# Side-chain swaps in a minibinder against a Methanolobus DUF2240 protein

A leucine on a short loop is the landmark of this site on a DUF2240 family protein from Methanolobus. Beside the loop lies a helical surface of aliphatic and aromatic side chains, edged by charged residues.

Target sequence, possibly one domain of the protein: MDELMLVAATPFKRNNKKSLSIKDFEFVLSFDMKWMAPDAASKIRDKAIGAHLLKFEGAELIPAFDISKIEIPHGFKPSGSLFQERSIIEDIIAMIVASCGKNTKDTIVMINKKQEELGDLVDIEVAGLLVAREIGCNIDSIYDRVFDKVFRTGEKST

Starting 92-residue minibinder: MSKEEKELEKLLKLILKIIEEISELSKKHPDFSKEFNKILFRLTSGEGPEEFFEELEKLFKEYNLLEVIKFLRKEQPFFPISLEEIEEEEKQ

Here is the predicted structure of the unmutated complex.
Amino acid sequence: MDELMLVAATPFKRNNKKSLSIKDFEFVLSFDMKWMAPDAASKIRDKAIGAHLLKFEGAELIPAFDISKIEIPHGFKPSGSLFQERSIIEDIIAMIVASCGKNTKDTIVMINKKQEELGDLVDIEVAGLLVAREIGCNIDSIYDRVFDKVFRTGEKST
Amino acid sequence: MSKEEKELEKLLKLILKIIEEISELSKKHPDFSKEFNKILFRLTSGEGPEEFFEELEKLFKEYNLLEVIKFLRKEQPFFPISLEEIEEEEKQ
């Protein structure tokens, strides 16, 4: 994989450059390739930085991986899933659907009901994991990621 | 439903009984709310009821919720021995 990696490499390969300004990077994704709106290009830039695929060198962007090893398939176009920002609760829902054979709508209803039963005291992510455990889903694959995103980041925000 | 799933349901029903009593504290003290959610989070990972109640009582002692602790001790169907006996074992 990675679809994000292919998208992040494209502006540098198209321009045959090792670094680009923020505006040039986003212009390639939006206007040159016509893959996305300009505001989506900014979000993809941030997503790629957060995924350690891009970094800043001064005011310019550089790839944090070897783009010469990347071959962009002919006719490649990013899928709609690349543009969706997934929250941790959405990842929990997807895990329940994939692991336990529940559909997305029923899963959301179960989680919302669990949170309402436990009042305002319980974070939606915790309610989601409680539902997963009650129906027998294995949460080991997502457990540490949820803890880091909900509790360690939350200590510094707000 | 497995034995573990039935125990989880009983634990959550017990939590429901105290929720109104701790709700105002949680609104006034974000650190209480965060620690309470961490305790519930660990329960999702398969921690047993003994460890869950130990963490919960430690949190409630920190916030002077002694009447809630007394209620939990009376309503806990999962502890086979009294809290006084547990405290004596911990001191040994």
């Amino acid at each position: 994989m990675d679809e994000l990696m292919l998208v992040a490499a494209t502006p540098f390969k198209r321009n045959n450059k090792k670094s680009l300004s923020i505006k040039d990077f986003e212009f390639v994704l939006s206007f040159d390739m016509k893959w996305m709106a300009p505001d989506a290009a900014s979000k993809i830039r941030d997503k790629a930085i957060g995924a350690h695929l891009l970094k800043f060198e001064g005011a310019e962007l550089i790839p944090a991986f070897d783009i010469s090893k990347i071959e962009i398939p002919h006719g490649f176009k990013p899928s709609g899933s690349l543009f969706q920002e997934r929250s941790i609760i959405e990842d929990i829902i997807a895990m329940i659907v994939a692991s336990c054979g529940k559909n997305t709508k029923d899963t959301i209803v179960m989680i919302n009901k669990k949170q309402e039963e436990l009042g305002d005291l319980v974070d939606i992510e915790v309610a989601g994991l409680l539902v997963a455990r009650e129906i027998g889903c294995n949460i080991d694959s997502i457990y540490d990621r949820v803890f880091d995103k909900v509790f360690r980041t939350g200590e510094k925000s707000t | 439903m497995s034995k573990e799933e039935k125990e989880l349901e009983k634990l959550l029903k017990l939590i429901l009984k105290i929720i109104e009593e701790i709700s105002e504290l949680s609104k006034k003290h974000p650190d209480f709310s965060k620690e309470f959610n961490k305790i519930l989070f660990r329960l999702t990972s398969g921690e047993g009821p003994e460890e869950f109640f130990e963490e919960l009582e430690k949190l409630f002692k920190e916030y002077n919720l002694l009447e809630v602790i007394k209620f939990l001790r009376k309503e806990q169907p999962f502890f086979p021995i009294s809290l006084e006996e547990i405290e004596e074992e911990e001191k040994q």

All structures and binding effects described here are computed, not measured. The binder's first helix runs from target Glu134 past Leu130 and Leu118 to the loop leucine, Leu121. Its second helix covers the loop and the patch around target Tyr143, Phe147 and Phe151. Each step makes one or two swaps in the parent, the best design so far.

## Lysine in place of Leu43, aspartate in place of Glu47

Predicted affinity is far lower with this pair, and the model cannot place the binder reliably. Binder Leu43, in the second helix, only grazes target Arg133, and Glu47, in the following loop, has no stable partner. Lysine might repel the arginine or disturb the binder's own packing, but the swaps cannot be separated.

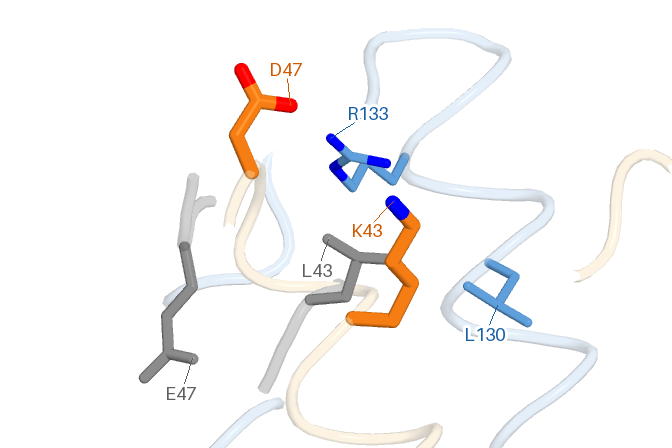
Lys43 and Asp47 near target Leu130 and Arg133, with old side chains gray, new ones orange and target residues blue. Throughout, dashed lines are the polar contacts of just the one model drawn; the text counts only contacts that most of the models share.

## Valine in place of Ile22, histidine in place of Arg42

Together these swaps are predicted to be harmless, though no improvement, and the parent stays. Valine keeps the first helix's hydrophobic contact with target Leu121 despite being a carbon shorter. Binder Arg42 skims target Tyr143, and histidine is similarly peripheral, brushing Tyr143 and Phe147.

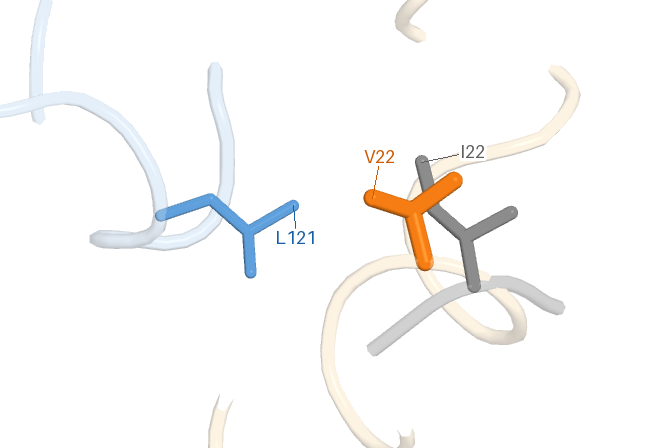
Valine in place of Ile22, beside target Leu121.

## Glutamine in place of Leu12, serine in place of Ile15

This variant scores below the parent and has no dependable binding mode. In the first helix, Leu12 rests on target Leu130 and Ile15 lightly touches Leu118. Making both polar probably weakens a hydrophobic face suited to those leucines.

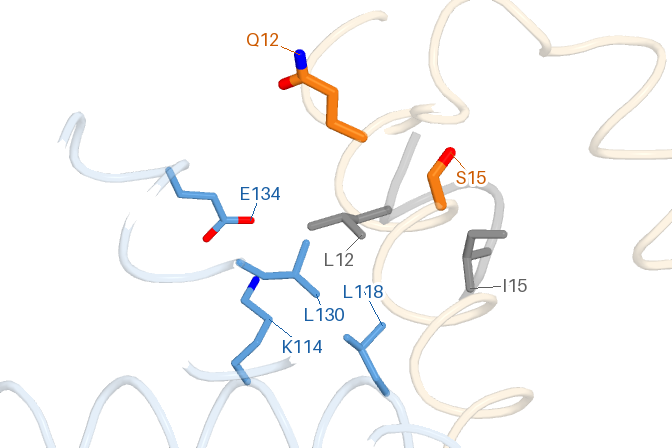
Gln12 and Ser15, laid onto the parent's pose, near target Lys114, Leu118, Leu130 and Glu134.

## Glutamine in place of Glu5, alanine in place of Thr44

The pair is expected to enhance affinity greatly, and it becomes the new parent. Binder Glu5 lies against target Glu134. Glutamine keeps that contact and adds a hydrogen bond to its backbone, plausibly also relieving repulsion between like charges. Ala44 meets target Leu129 and Leu130 as threonine did, without bringing a hydroxyl to a nonpolar surface.

Elsewhere, binder Phe36 reaches Val122 and Lys38 reaches Val150. Binder Asn37 gains a hydrogen bond to the Asp123 side chain, while giving up Phe151 and its bond to the Leu121 backbone. Neither swap can be credited alone.

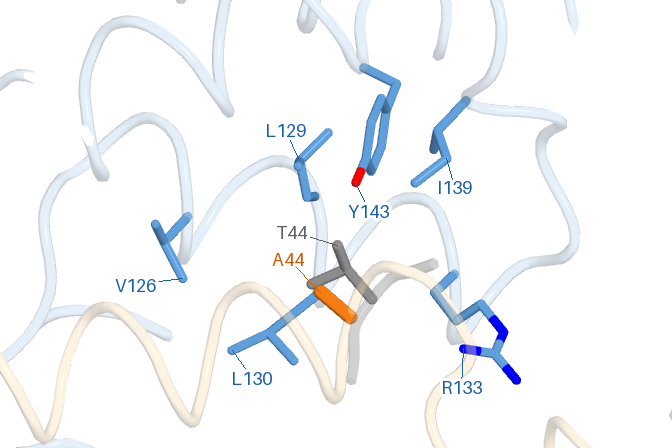
Alanine in place of Thr44, among target Leu129, Leu130, Arg133 and Tyr143.

## Tyrosine in place of Lys3, alanine in place of Asn37

The calculation strongly disfavors this combination and finds no convincing complex. Binder Lys3 has no lasting contact with the target. Asn37, in the second helix, lies against target Val122 and hydrogen-bonds to both the backbone and side chain of Asp123. Alanine cannot make those bonds, so it is the likelier cause.

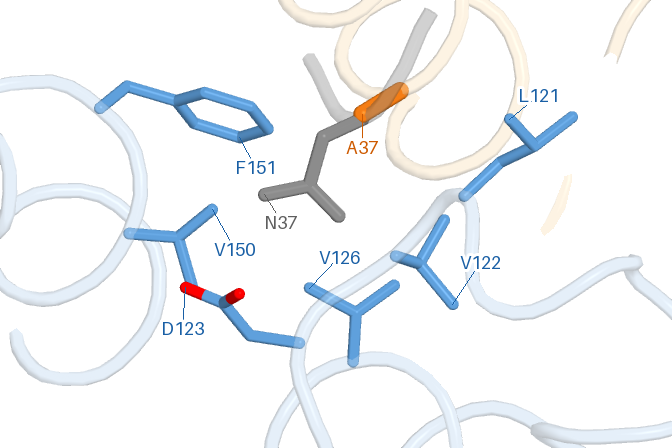
Alanine in place of Asn37, near target Leu121, Val122 and Asp123.

## Glutamate in place of Ser45, alanine in place of Gly46

These swaps at the end of the second helix are expected to reduce affinity sharply. Glu45 keeps serine's contact with target Tyr143 and adds a hydrogen bond to it, while Ala46, like glycine, hardly meets Arg133. However, the binder's recently gained contacts at Phe36, Asn37 and Lys38 disappear. The larger side chains may shift the helix, or the loop may need glycine's flexibility.

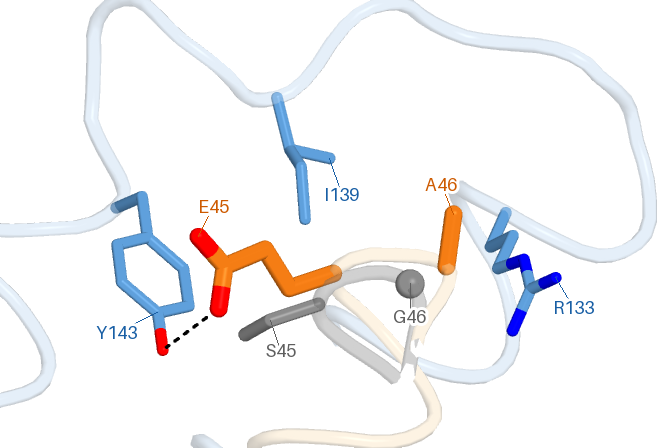
Glu45 and Ala46 beside target Arg133, Ile139 and Tyr143.

## Glutamate in place of Phe36 and of Lys38

The double swap scores far below the parent, and its position on the target is uncertain. Binder Phe36 covers target Leu121 and Val122, while Lys38 lies along Val150 and Phe151. Carboxylates suit neither nonpolar surface, and target Asp123 nearby may add repulsion.

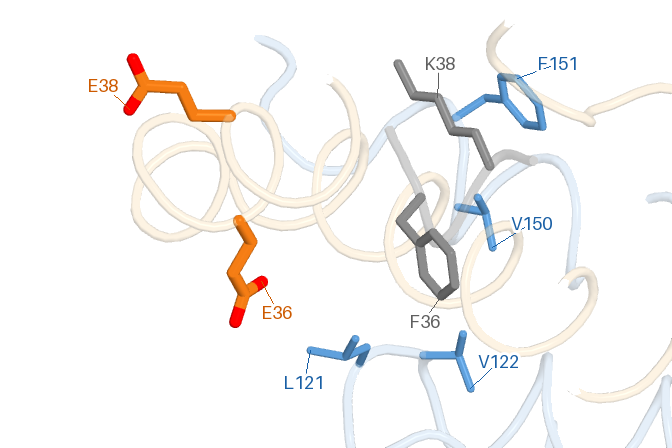
Glu36 and Glu38, laid onto the parent's pose, near target Leu121, Val122, Val150 and Phe151.

## Tyrosine in place of Leu12, leucine in place of Phe41

This pair is predicted to be very harmful. Binder Phe41 spans target Leu129, Tyr143, Val146, Phe147, Val150 and Phe151, whereas the smaller leucine loses Leu129, Val150 and Phe151. Tyr12 reaches target Lys114 and hydrogen-bonds to Glu134 but leaves Leu130. Both swaps give up hydrophobic contact, so either could contribute.

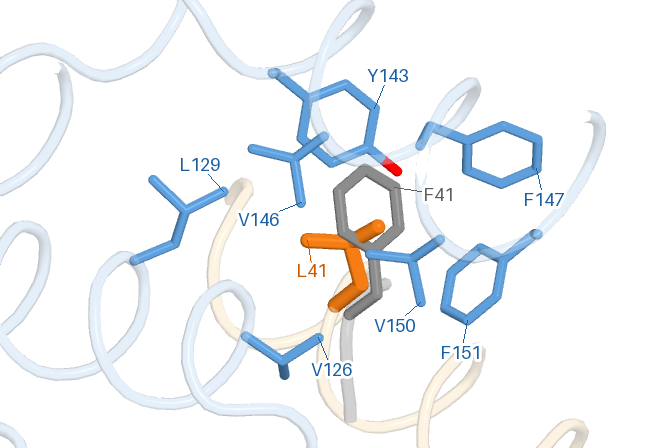
Leucine in place of Phe41, facing target Leu129, Tyr143, Val146, Phe147, Val150 and Phe151.

## Isoleucine in place of Leu16

Predicted affinity is higher, and this swap joins Gln5 and Ala44 in the parent. Both isomers sit in the first helix against target Glu117, so the contacts do not explain the gain. Isoleucine's branching may simply fit the space better.

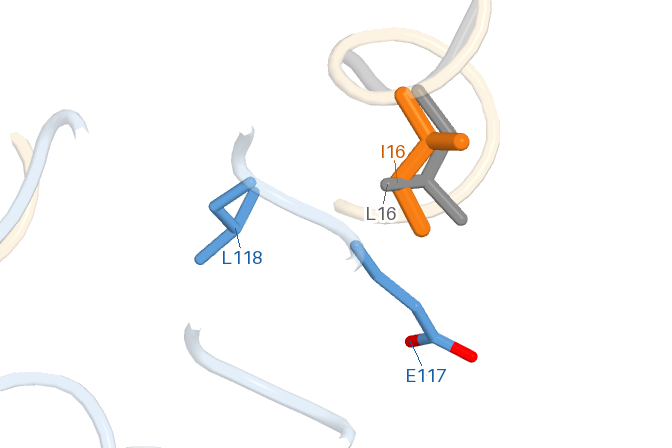
Isoleucine in place of Leu16, beside target Glu117 and Leu118.

## Tyrosine in place of Phe36, serine in place of Lys38

The calculation disfavors this variant. Tyr36 retains target Leu121 and Val122 and adds a hydrogen bond to the Leu118 backbone. The short Ser38 keeps Phe151 but loses Val150. Binder Ile15 and Leu40 gain contact with Leu118, while Ile22 leaves Leu121. The lost packing, or the cost of burying a hydroxyl, may outweigh the additions.

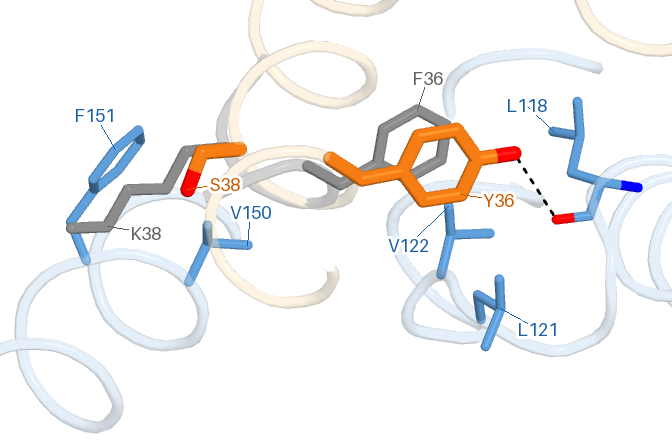
Tyr36 and Ser38 with target Leu118, Leu121, Val122, Val150 and Phe151.

## Phenylalanine in place of Leu8

The variant scores about level with the parent, which is retained. Binder Leu8 lies against target Arg133 and Glu134, and the ring extends this contact to Leu130. Meanwhile, binder Asn37 exchanges its bond to the Asp123 side chain for one to the Leu121 backbone. There appears to be room for a ring here, but no net reward.

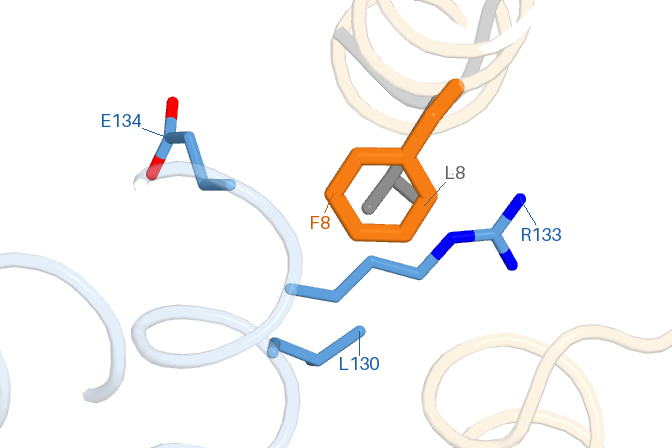
Phenylalanine in place of Leu8, against target Leu130, Arg133 and Glu134.

## Alanine in place of Ser23

Predicted affinity is essentially unchanged, so serine stays. Either small side chain in the first helix only brushes target Leu121, suggesting that the hydroxyl contributes little.

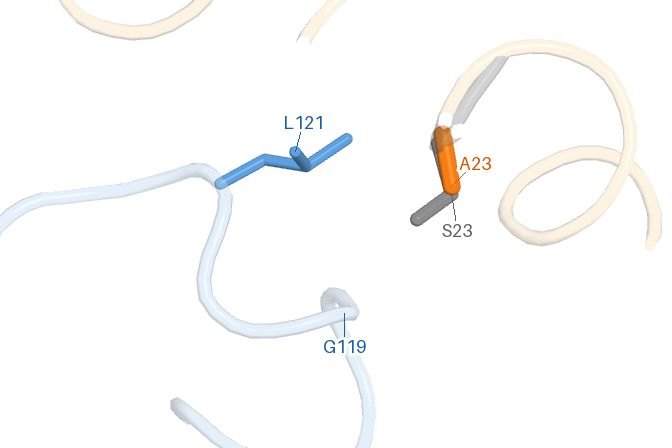
Alanine in place of Ser23, near target Gly119 and Leu121.

## Glutamine in place of Glu20, glycine in place of Ser45

These swaps are predicted to be harmless but bring no gain, and they are not kept. Binder position 20 has no persistent target contact in either form. Gly45 trades serine's contact with target Tyr143 for glancing ones with Arg133, Ile139 and Tyr143. The backbone of binder Phe41 gains a hydrogen bond to Tyr143 as Lys38 loses Val150, changes that may offset each other.

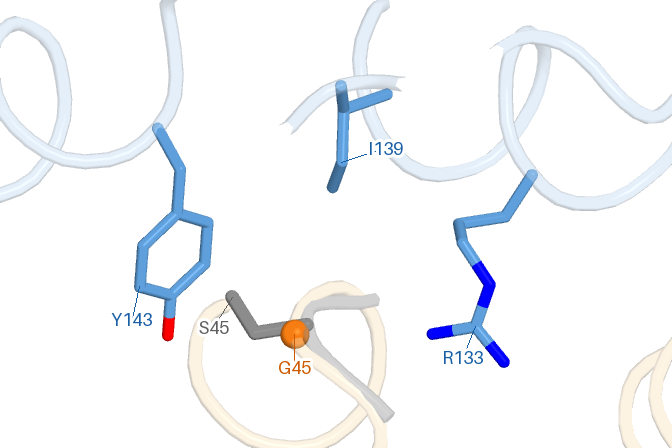
Glycine in place of Ser45, near target Arg133, Ile139 and Tyr143.

## Methionine in place of Ile19

Methionine is expected to reduce affinity. It meets target Leu118 and Leu121 from the first helix just as isoleucine does, so the contacts offer no explanation. A flexible chain may cost more to hold in place than a compact, branched one.

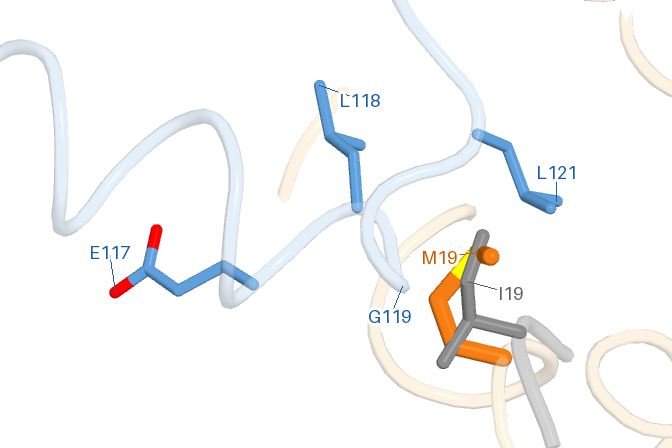
Methionine in place of Ile19, beside target Leu118 and Leu121.

## Phenylalanine in place of Leu8, methionine in place of Lys38

The calculation rates this pair about equal to the parent, which stands. Phe8 again adds target Leu130, and Met38 keeps Phe151 while exchanging Val150 for Phe147. Since Phe8 alone is neutral, position 38 appears not to need a positive charge. A long side chain with nonpolar carbons may be enough.

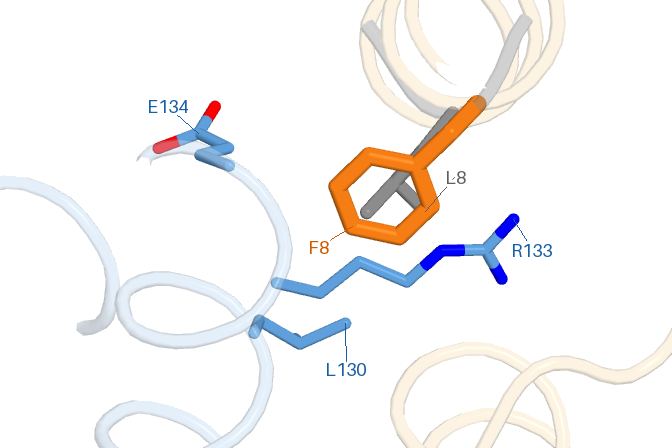
Phenylalanine in place of Leu8, with target Leu130, Arg133 and Glu134.

## Isoleucine in place of Phe41

On its own, this swap is predicted to be harmful. Isoleucine keeps target Tyr143, Val146 and Phe147 and picks up Val126 and Val150, but loses Leu129 and Phe151. Leucine at this position also loses both, which suggests that spanning the patch takes the reach and flat face of a ring.

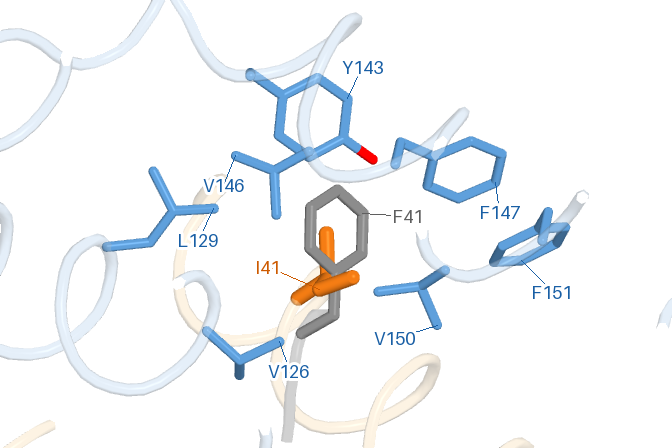
Isoleucine in place of Phe41, among target Val126, Leu129, Tyr143, Val146, Phe147, Val150 and Phe151.

## Phenylalanine in place of Asn37

Predicted affinity is much lower, and the model settles on no trustworthy arrangement. The ring cannot reproduce asparagine's hydrogen bonds to target Asp123 and is probably too bulky to sit against the loop at Val122.

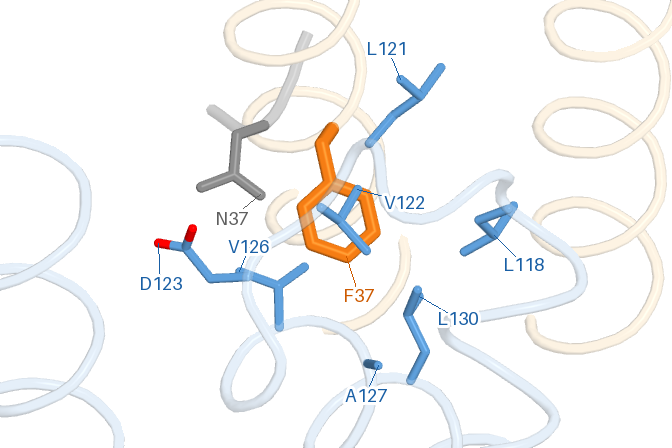
Phenylalanine in place of Asn37, laid onto the parent's pose, near target Leu121, Val122, Asp123 and Val126.

## Lysine in place of Ser23, alanine in place of Asn37

This variant scores far below the parent. Lys23 reaches target Gly119, where serine only skimmed Leu121. Ala37 keeps Val122 but loses the hydrogen bonds to Asp123, while binder Phe36 loses Val122 and Lys38 loses Val150. Every variant lacking Asn37 fares badly, which points to the loss of its amide, although alanine is never tested alone.

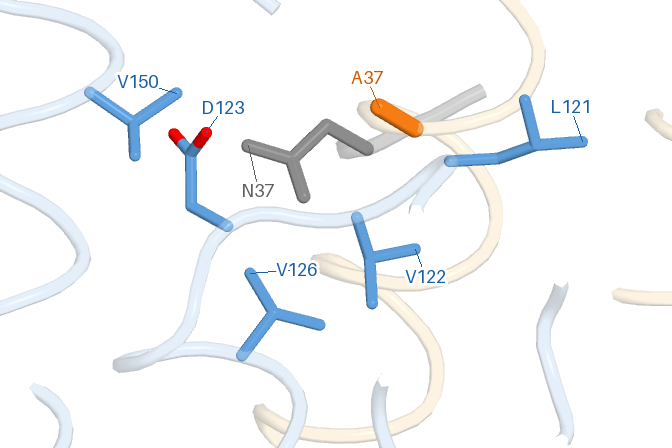
Alanine in place of Asn37, with target Leu121, Val122, Asp123, Val126 and Val150.

## The resulting design and what the target favors

The best design has glutamine in place of Glu5, isoleucine in place of Leu16 and alanine in place of Thr44. Its predicted affinity is far higher than that of the starting binder, and its interface is modelled with confidence.

Final sequence: MSKEQKELEKLLKLIIKIIEEISELSKKHPDFSKEFNKILFRLASGEGPEEFFEELEKLFKEYNLLEVIKFLRKEQPFFPISLEEIEEEEKQ

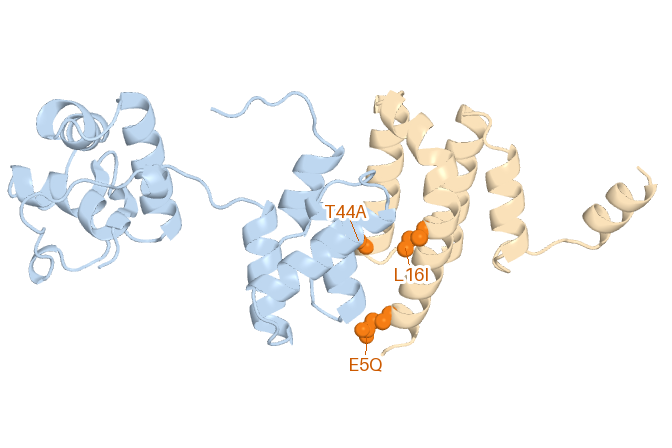
The final complex, with the target pale blue, the binder pale orange and side chains that differ from the start as orange spheres.

The predictions favor a largely hydrophobic interface with two key residues in the binder's second helix. Phe41 spreads a ring across target Leu129, Tyr143, Val146, Phe147 and Phe151. Asn37 offers a small amide to the target loop at Asp123. Around them, the preferred residues are phenylalanine at 36, a long side chain at 38 and small ones at 44 to 46.

In the first helix, the calculation prefers leucine at 12 against target Leu130, and isoleucine at 16 and 19 along Glu117, Leu118 and Leu121. Neutral glutamine at 5 is favored beside Glu134, at least together with Ala44. Binder positions 8, 20, 22, 23 and 42 tolerate modest changes.

The predictions argue against replacing Asn37, making Phe41 aliphatic, putting methionine at 19, or turning the hydrophobic faces polar or acidic. The paired changes at 43 and 47 and at 45 and 46 are also disfavored despite their few contacts, and an added hydrogen bond does not make up for lost packing in these models.